Designing a minibinder against a STAS domain-containing protein

The target is a STAS domain-containing protein from Pseudoalteromonas.

Target sequence: MTMPVSFQFPSELTIYEVADIHNELKQYLSSHDVVAFNLSQITEIDSAGLQLALWMLDHCVKHNKQVTDVAQSELVKTKFDMIGVCLLVLADSGGSECL

Starting design: QRRRRSFLYYHVQELIRLINRGFAEFDLEEDEPAFREEIAKLEGSRRERIRAALRIVRRAKRILRKSKSRLARLIIRVLNEVERELNSL

Computed backbone of the complex, before any changes:
Amino acid sequence: MTMPVSFQFPSELTIYEVADIHNELKQYLSSHDVVAFNLSQITEIDSAGLQLALWMLDHCVKHNKQVTDVAQSELVKTKFDMIGVCLLVLADSGGSECL
Amino acid sequence: QRRRRSFLYYHVQELIRLINRGFAEFDLEEDEPAFREEIAKLEGSRRERIRAALRIVRRAKRILRKSKSRLARLIIRVLNEVERELNSL
């Protein structure tokens, strides 16, 4: 039995990285039904990075991917709190807000 | 901080491009003359660039509000943060 491999984000997820990471994510998502995302090493993220993460989790919900983990650095948690989004809720139920 | 300022016009332009091309879920692909006109002003004075970026962000939010897509609602939240940052300049 092969354990699912987590998608590892780089330490910077900004406008300079988003296009390349988006392509890598598309390839990863096209070949896996059970997925995990490691954003725990991110030390710099901008609005382009936030947009990419939102697309990624929305895509998983839309295509019925099983998201087993979304590891987040404190920075990532703080940035998503600022825009009122809970990534774990988005990944788990398709909602972005507490109900 | 310095990184956010040095990316002002490329940042806004890339956000719109990501909405249009990379995520393929919104009807922003049409080149509205207003988007092209404002993007050209991103090469102007600092004040003109900030005002153009704000108008671009506000127009993108107006278009996204017409969509019932969850992703559109999520992207609007990101654009709200961009707008807040631009207003602080």
């Amino acid at each position: 039995m092969t354990m699912p491999v987590s998608f590892q984000f780089p330490s910077e997820l900004t406008i300079y990285e988003v296009a390349d990471i988006h392509n890598e994510l598309k390839q990863y998502l096209s070949s896996h039904d059970v997925v995990a995302f490691n954003l725990s090493q991110i030390t710099e993220i901008d609005s382009a990075g936030l947009q990419l993460a939102l697309w990624m989790l929305d895509h998983c919900v839309k295509h019925n991917k099983q998201v087993t983990d979304v590891a987040q650095s404190e920075l990532v948690k703080t940035k998503f709190d600022m825009i009122g989004v809970c990534l774990l809720v988005l990944a788990d139920s398709g909602g972005s807000e507490c109900l | 901080q310095r990184r956010r300022r040095s990316f002002l016009y490329y940042h806004v332009q890339e956000l719109i491009r990501l909405i249009n091309r990379g995520f393929a879920e919104f009807d922003l692909e049409e080149d509205e003359p207003a988007f092209r006109e404002e993007i050209a002003k991103l090469e102007g004075s600092r004040r003109e660039r900030i005002r153009a970026a704000l108008r671009i962000v506000r127009r993108a939010k107006r278009i996204l509000r017409k969509s019932k897509s969850r992703l559109a609602r999520l992207i609007i939240r990101v654009l709200n943060e961009v707008e807040r940052e631009l207003n602080s300049l």

Structures and outcomes alike are computed, not measured: each effect comes from comparing how a structure prediction model scored the interface before and after an edit.

Trial 1. The first edit was Leu18→Met, in the binder's first helix. Leu18 packed against the target's Val18 and Gln51, a patch that is part greasy and part polar. The edited design is predicted to bind better than the starting design, so Met18 was carried forward. In the new model, Met18 keeps both neighbors and also reaches the target's Ala48. A likely reason is that methionine's longer, flexible side chain can cover more of this mixed surface than leucine can.

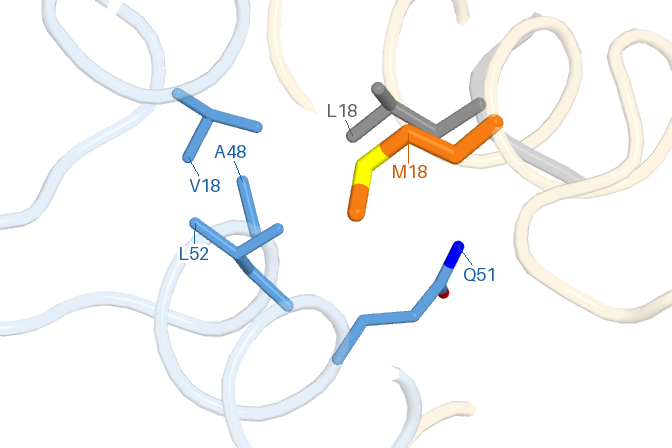
Close-up of Leu18→Met with the target's Val18, Ala48, Gln51 and Leu52; here and in later close-ups the old side chain is gray, the new one orange and the target's residues blue. Each close-up shows one of several predicted models, with close polar atoms joined by dashes; the discussion ignores those that don't recur across predictions.

Trial 2. Val82→Ala trimmed a side chain in the binder's fourth helix that only grazed the target's Ser47. The predicted effect is strongly negative, and Val82 stayed. Ala82 has no lasting contact with the target. Elsewhere, the binder's Leu15 lost its packing on Ala48, and Phe23 lost its packing on Leu52. Alanine's smaller size probably accounts for the lost touch at Ser47, but such a large drop is more than the contacts at this position explain.

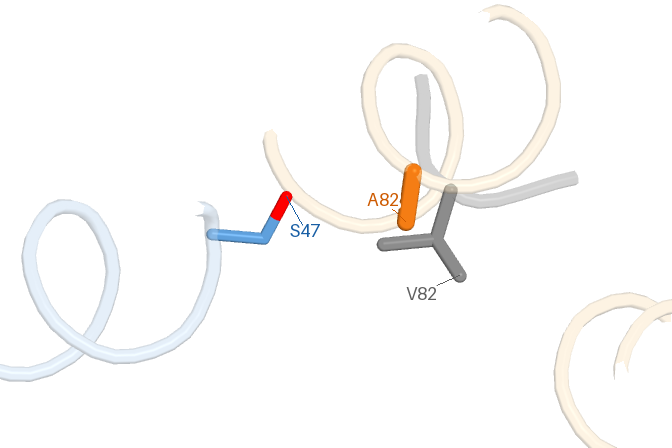
Close-up of Val82→Ala beside the target's Ser47.

Trial 3. Three edits came together: Tyr10→Ile and Phe23→Trp in the first helix, and Leu71→Val in the fourth. In the best design so far, Tyr10 lightly brushed the target's Ile15. Phe23 packed on His22, Leu52 and Trp55, while Leu71 sat against Leu54, Trp55 and Asp58. The triple variant is predicted to bind far worse and was dropped. The model no longer settled on a placement it trusted, so the new contacts can't be read. Two of the edits changed the size of side chains that had been well packed, which may have upset the fit, but the trial can't say which edit did the harm.

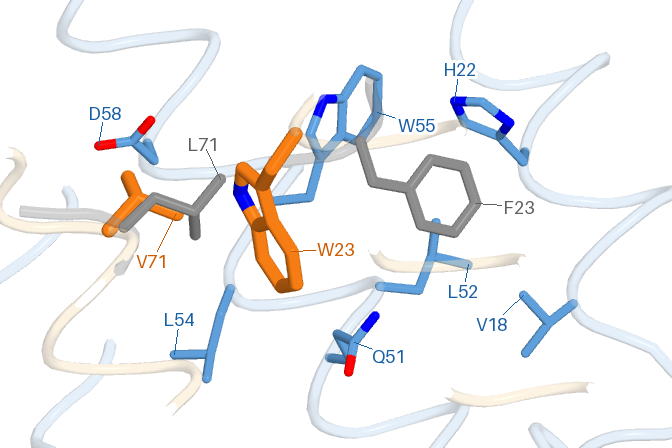
Phe23→Trp and Leu71→Val, with the variant laid onto the earlier design's pose, near the target's His22, Leu54, Trp55 and Asp58.

Trial 4. Glu25→Lys reversed a charge in a binder loop. Glu25 had formed a salt bridge with the target's Lys62. The edited design is predicted to bind worse, and Glu25 was kept. Lys25 makes no lasting contact with the target. Arg70 of the binder gained a hydrogen bond to the backbone of the target's Gly94, but that did not make up the difference. The likely reason is simple charge: a positive side chain facing Lys62 swaps attraction for repulsion.

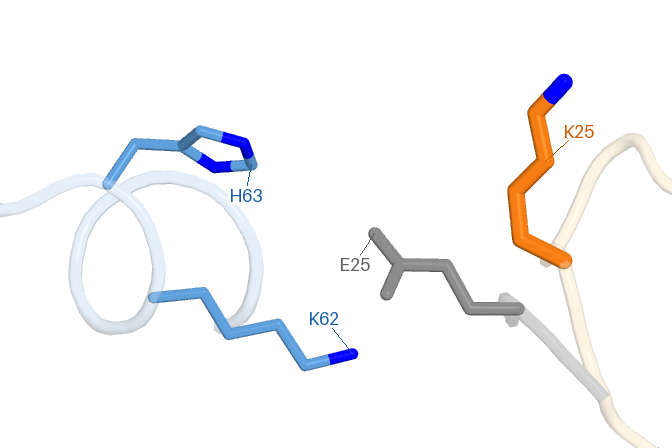
Close-up of Glu25→Lys with the target's Lys62 and His63.

Trial 5. Glu14→Asp shortened an acidic side chain in the first helix while keeping its charge. Glu14 had packed on the target's Ile15. The predicted effect is close to nil, and with no gain to bank, the best design so far kept Glu14. Asp14 still packs on Ile15. Around it, Arg77 gained a hydrogen bond to the target's Ser96 and Val78 reached Leu50, while Leu15 lost Ala48. The edit was probably tolerated because the charge and the main contact both survived.

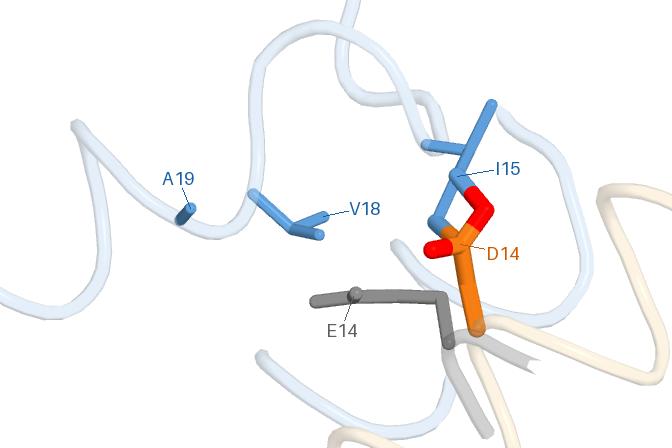
Close-up of Glu14→Asp with the target's Ile15, Val18 and Ala19.

Trial 6. Ile19→Gln, Phe23→Leu and Arg70→Lys were made together. Ile19 had barely met the target's Gln51. Phe23 packed on His22, Leu52 and Trp55. Arg70, in the fourth helix, held Asp58 through a salt bridge and a hydrogen bond to its backbone, and also packed on Val61 and Gly94. The combination is predicted to bind far worse, so all three edits were discarded. Gln19 does form a hydrogen bond with Gln51, but Leu23 no longer packs on Leu52, and Lys70 makes only light contact with Asp58 and Gly94. Lysine keeps arginine's charge but has fewer groups for hydrogen bonding, which may be part of the loss. The three effects can't be separated here.

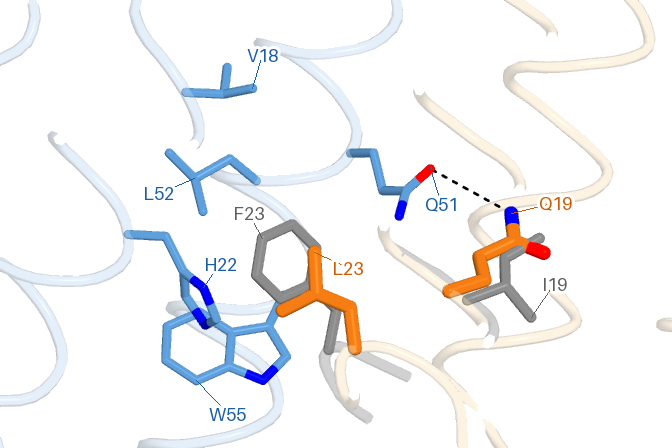
Close-up of Phe23→Leu and Ile19→Gln with the target's Val18, His22, Gln51, Leu52 and Trp55.

Trial 7. Phe23→Ser was tried alone. It replaced the aromatic ring that packed on the target's His22, Leu52 and Trp55 with a small polar group. The result is predicted to bind worse, though the drop is not among the large ones, and Phe23 remained. Ser23 has no lasting contact with the target. Glu14 picked up Val18, while Leu15 let go of Ala48. Serine is probably too small and too polar to replace a ring resting on greasy and aromatic neighbors.

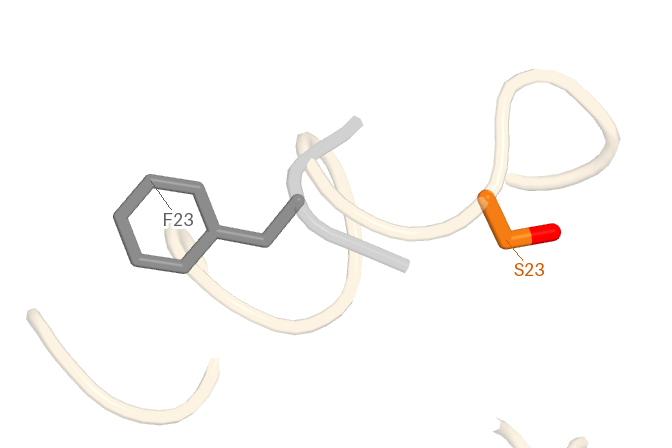
Close-up of Phe23→Ser, with the old binder laid onto the new pose; no target residue is close enough to be drawn.

Trial 8. Arg77→Leu removed a positive charge from the fourth helix. Arg77 had packed on the target's Ile83 and made hydrogen bonds to the backbone of Ile83 and Gly84. The edited design is predicted to bind about as well as before, and Arg77 stayed in place. Leu77 keeps the packing on Ile83 but not the hydrogen bonds, and Arg70 gained contact with Leu90. One reading is that greasy contact with Ile83 offsets the lost polar ones.

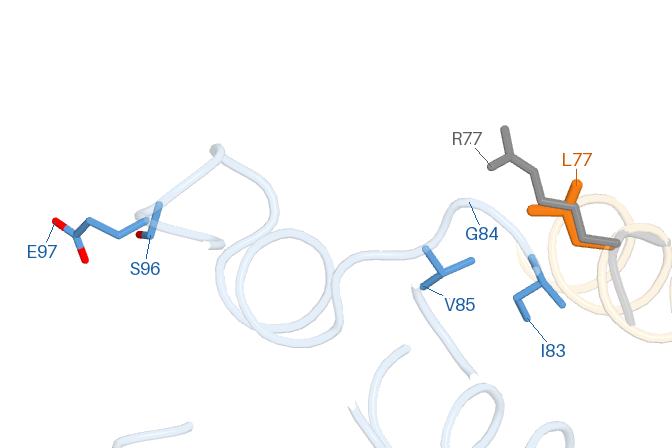
Close-up of Arg77→Leu with the target's Ile83, Gly84, Val85, Ser96 and Glu97.

Trial 9. Val82→Asp returned to the position that grazes the target's Ser47, this time with a small acidic side chain. The predicted effect is neutral, and Val82 was retained. Asp82 forms a hydrogen bond with Ser47, and Val78 gained Leu50. In exchange, His11 lost its hydrogen bond and packing with Asp46, and Met18 lost Ala48. The new polar contact may have paid for those losses. It also sets aspartate apart from alanine, which made no lasting contact here and fared far worse.

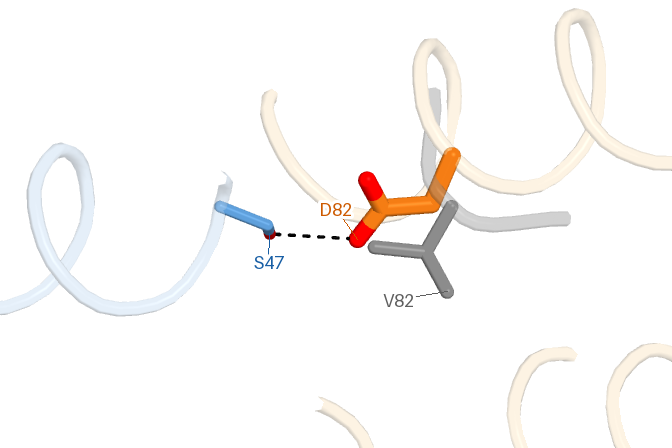
Close-up of Val82→Asp beside the target's Ser47.

Trial 10. Met18→Tyr, Leu71→Met and Leu74→Phe changed three packing residues at once. Met18 sat on the target's Val18, Ala48 and Gln51. Leu71 sat on Leu54, Trp55 and Asp58, and Leu74, also in the fourth helix, on Leu54 and Leu90. The trio is predicted to bind far worse, and the best design so far was left unchanged. No trustworthy placement came out of the model. Two of the new side chains are bulky aromatics, so crowding is a fair guess, but the blame can't be assigned to any one edit.

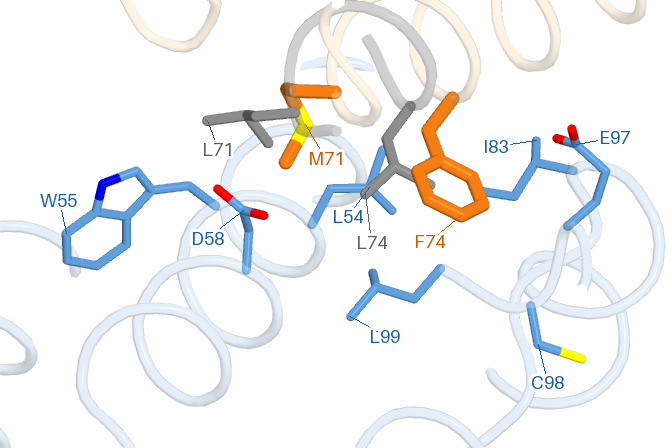
Close-up of Leu74→Phe and Leu71→Met with the target's Leu54, Trp55, Asp58, Ile83 and Leu99.

Trial 11. His11→Tyr swapped one ring for a larger one near the start of the first helix. His11 had packed on the target's Ile15 and Asp46, with a hydrogen bond to Asp46. The edited design is predicted to bind far worse, so His11 was kept. The model lost confidence in where the binder sits, leaving no new contacts to interpret. Tyrosine's extra bulk may not fit this spot, though that is only a guess from size.

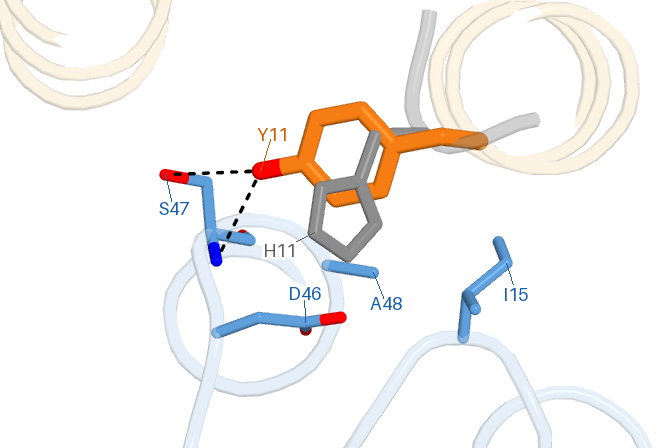
Close-up of His11→Tyr with the target's Ile15, Asp46, Ser47 and Ala48.

Trial 12. Glu14→Trp, Ile19→Ser and Leu74→Trp arrived together. Glu14 had packed on the target's Ile15, Ile19 had only skimmed Gln51, and Leu74 had packed on Leu54 and Leu90. The predicted effect is strongly negative, and none of the edits was adopted. Trp14 actually spreads over Ile15, Val18, Ala19 and Ala48, and Trp74 touches Leu54, Leu57, Asp58 and Val85. Ser19 has no lasting contact. Meanwhile Leu15 lost Ser47 and Ala48, and Met18 lost Val18. Perhaps the two large rings displaced better-fitting neighbors. In any case, more contact at the edited positions did not mean a better prediction.

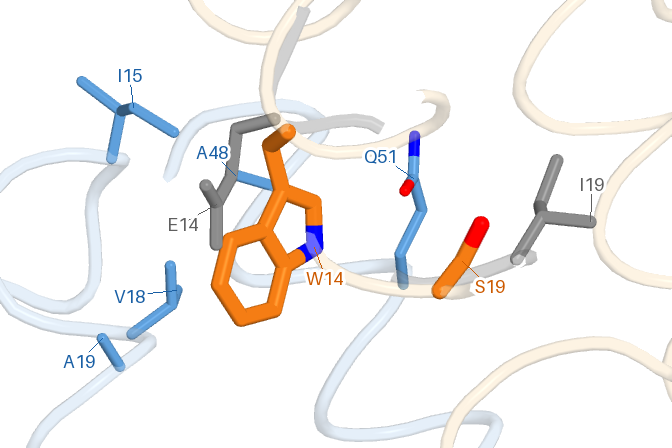
Close-up of Glu14→Trp and Ile19→Ser with the target's Ile15, Val18, Ala19, Ala48 and Gln51.

Trial 13. Leu74→Met tested this fourth-helix position by itself. Leu74 packed on the target's Leu54 and Leu90. The edited design is predicted to bind far worse, and Leu74 stayed. Met74 still packs on Leu54 but has lost Leu90. Methionine is about as greasy as leucine but unbranched and more flexible, so it may fill the space between those two leucines less well.

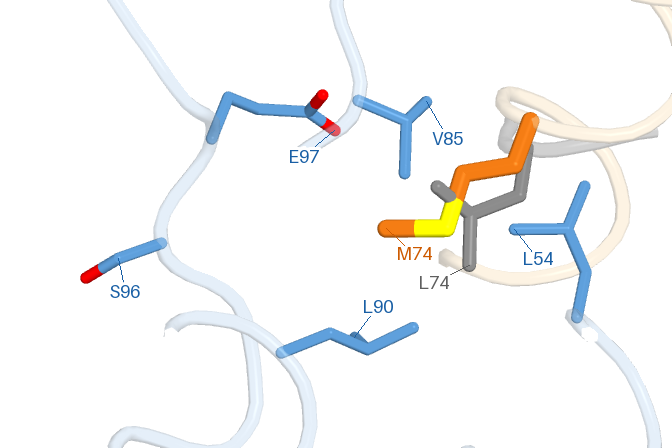
Close-up of Leu74→Met with the target's Leu54, Val85, Leu90, Ser96 and Glu97.

Trial 14. Leu71→Thr, also a lone edit, changed the residue that packed on the target's Leu54, Trp55 and Asp58. The prediction is far worse, and Leu71 was kept. The model gave no placement firm enough to show what Thr71 would touch. Threonine is smaller and more polar than leucine, so it probably offers too little greasy surface to Leu54 and Trp55.

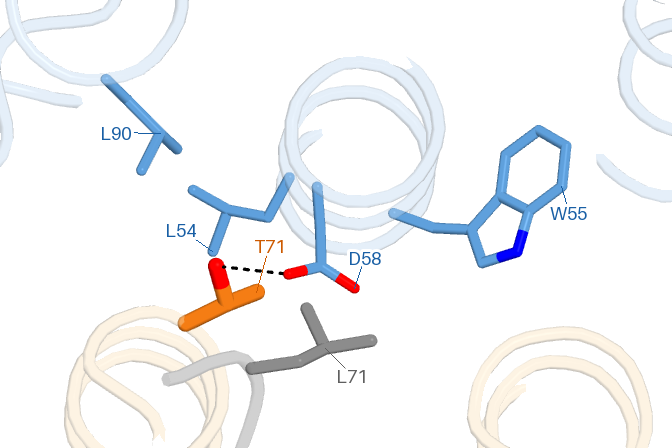
Close-up of Leu71→Thr with the target's Leu54, Trp55, Asp58 and Leu90.

Trial 15. His11→Ser, Leu71→Ala and Arg84→Lys were combined. His11 contacted the target's Ile15 and Asp46, Leu71 packed on Leu54, Trp55 and Asp58, and Arg84, in the fourth helix, barely met Met82. This variant too is predicted to bind far worse, and nothing was carried forward. Its placement on the target was not trusted either. Two contact-making side chains were cut down in size, which may have cost packing, but the share owed to each edit is unknown.

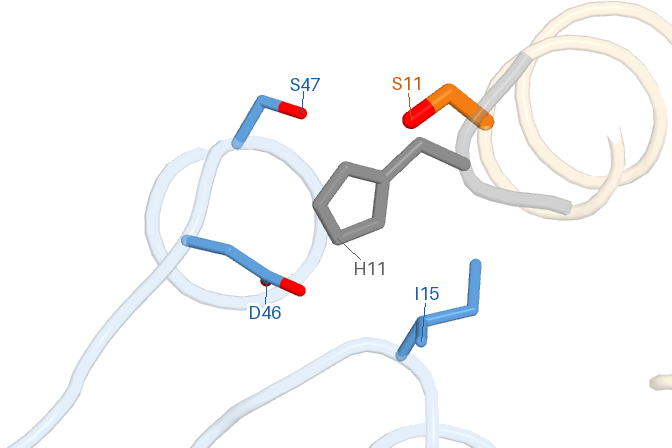
Close-up of His11→Ser, with the variant laid onto the earlier design's pose, near the target's Ile15, Asp46 and Ser47.

Trial 16. Val78→Lys placed a long, charged side chain in the fourth helix, where a compact greasy one had packed on the target's Ser47. The edited design is predicted to bind far worse, and Val78 remained. Again the model could not place the binder with confidence. The likely trouble is that lysine's charge and length suit a close-packed spot poorly.

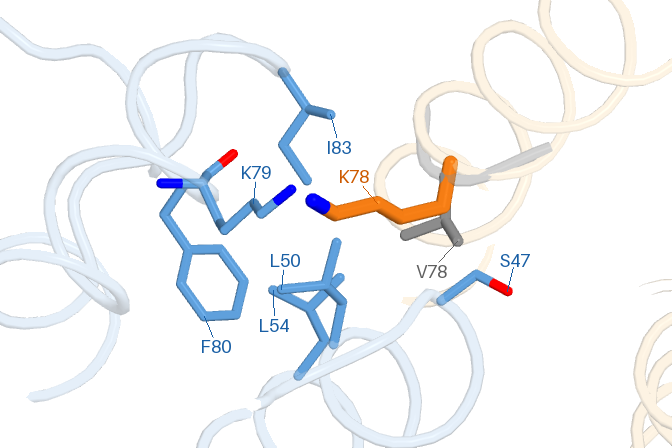
Close-up of Val78→Lys, with the variant laid onto the earlier design's pose, near the target's Ser47, Leu50, Leu54, Lys79 and Ile83.

Trial 17. Leu15→Arg, Leu74→Asp and Val82→Ile were made at once. Leu15, in the first helix, packed on the target's Ser47 and Ala48. Leu74 packed on Leu54 and Leu90, and Val82 lightly touched Ser47. The predicted effect is strongly negative, and the best design so far stood. No reliable placement emerged. Putting charges where two leucines had packed is a plausible cause, although the trial doesn't separate them from each other or from the milder change at position 82.

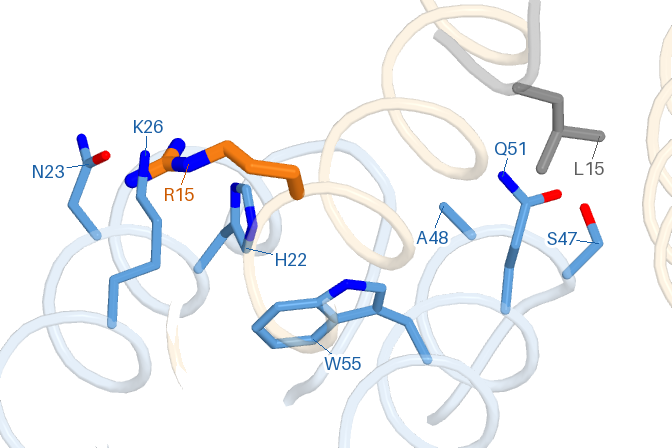
Close-up of Leu15→Arg, with the variant laid onto the earlier design's pose, near the target's His22, Ser47, Ala48, Gln51 and Trp55.

Trial 18. Arg21→Lys, Glu81→Phe and Ser88→Ala came as a set. Arg21, in the first helix, and Ser88, in the fourth, had no lasting contact with the target. Glu81, also in the fourth helix, only brushed Met82 and Ile83. The set is predicted to bind better than the best design so far, and all three edits were carried forward. Phe81 now packs on Met82 and Ile83, while Lys21 and Ala88 still touch nothing on the target. Met18 lost Gln51, and Leu71 lost Leu54. An aromatic ring suits two greasy residues better than an acid does, so Phe81 is a reasonable candidate for the gain, but no trial tested it alone.

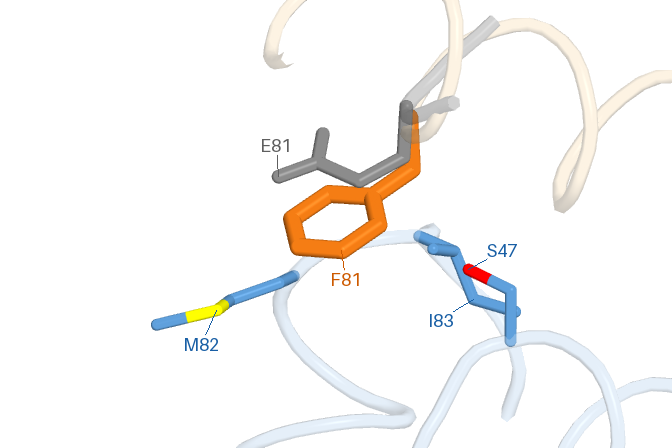
Close-up of Glu81→Phe with the target's Ser47, Met82 and Ile83.

Trial 19. Leu15→His gave a lone test of the first-helix position that packed on the target's Ser47, Ala48 and Gln51. The edited design is predicted to bind far worse, so Leu15 was kept. His15 forms hydrogen bonds with Ser47 and Gln51 and still packs on both, but it no longer packs on Ala48. Nearby, Ile19 lost Gln51 and Arg70 lost Gly94. Histidine is more polar than leucine, and its new hydrogen bonds apparently did not repay the greasy packing that was lost.

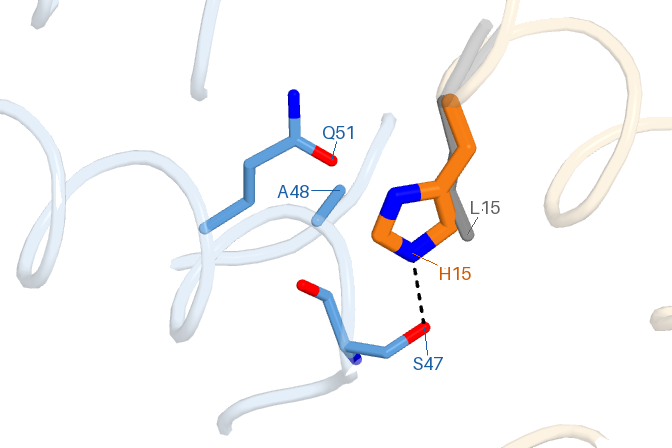
Close-up of Leu15→His with the target's Ser47, Ala48 and Gln51.

The overall best is therefore the design from trial 18. It carries Leu18→Met, Arg21→Lys, Glu81→Phe and Ser88→Ala, and it is predicted to bind far better than the starting design.

Best design: QRRRRSFLYYHVQELIRMINKGFAEFDLEEDEPAFREEIAKLEGSRRERIRAALRIVRRAKRILRKSKSRLARLIIRVLNFVERELNAL

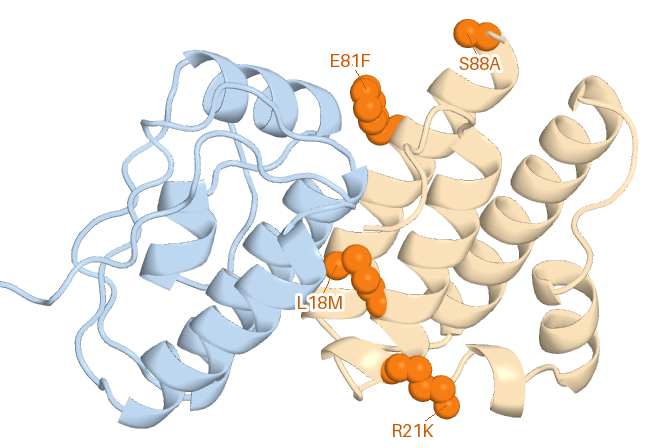
The whole complex, with the target in pale blue, the binder in pale orange, and the side chains that differ from the starting design as orange spheres.

What does this target want from a binder? The predictions favor two helices that lay mostly greasy side chains along its surface, with a few charges placed at specific partners.

In the fourth helix, leucine is favored at positions 71 and 74, facing the target's Leu54, Trp55 and Leu90. Threonine at 71 and methionine at 74 each did far worse alone, and every other replacement there failed as part of a group. Valine is favored at 78, where lysine did far worse. At 81, phenylalanine against Met82 and Ile83 looks promising, with the caution that it arrived with two other edits.

In the first helix, leucine at 15 is favored over histidine, even though histidine made hydrogen bonds. Methionine at 18 beat leucine on the patch around the target's Val18 and Ala48. Position 23 wants a large greasy ring near Trp55. Serine there was worse, while tryptophan and leucine were tried only in groups that failed. Histidine at 11 is favored over tyrosine.

Charge matters where it has a partner. A negative side chain at 25 suits the target's Lys62, and a positive one there was worse. Arginine at 70 pairs with Asp58, and its one replacement, lysine, came in a group that did far worse, so its own value is unproven.

Some positions are more forgiving. Glutamate or aspartate at 14, and arginine or leucine at 77, gave much the same prediction. Position 82 accepted aspartate but not alanine, a contrast the contacts only partly explain.

The main things to avoid are charged or polar replacements for the packed leucines and valine, trimmed side chains next to Leu54 and Trp55, and the assumption that a new hydrogen bond or a wider contact will make up for a well-fitted greasy side chain.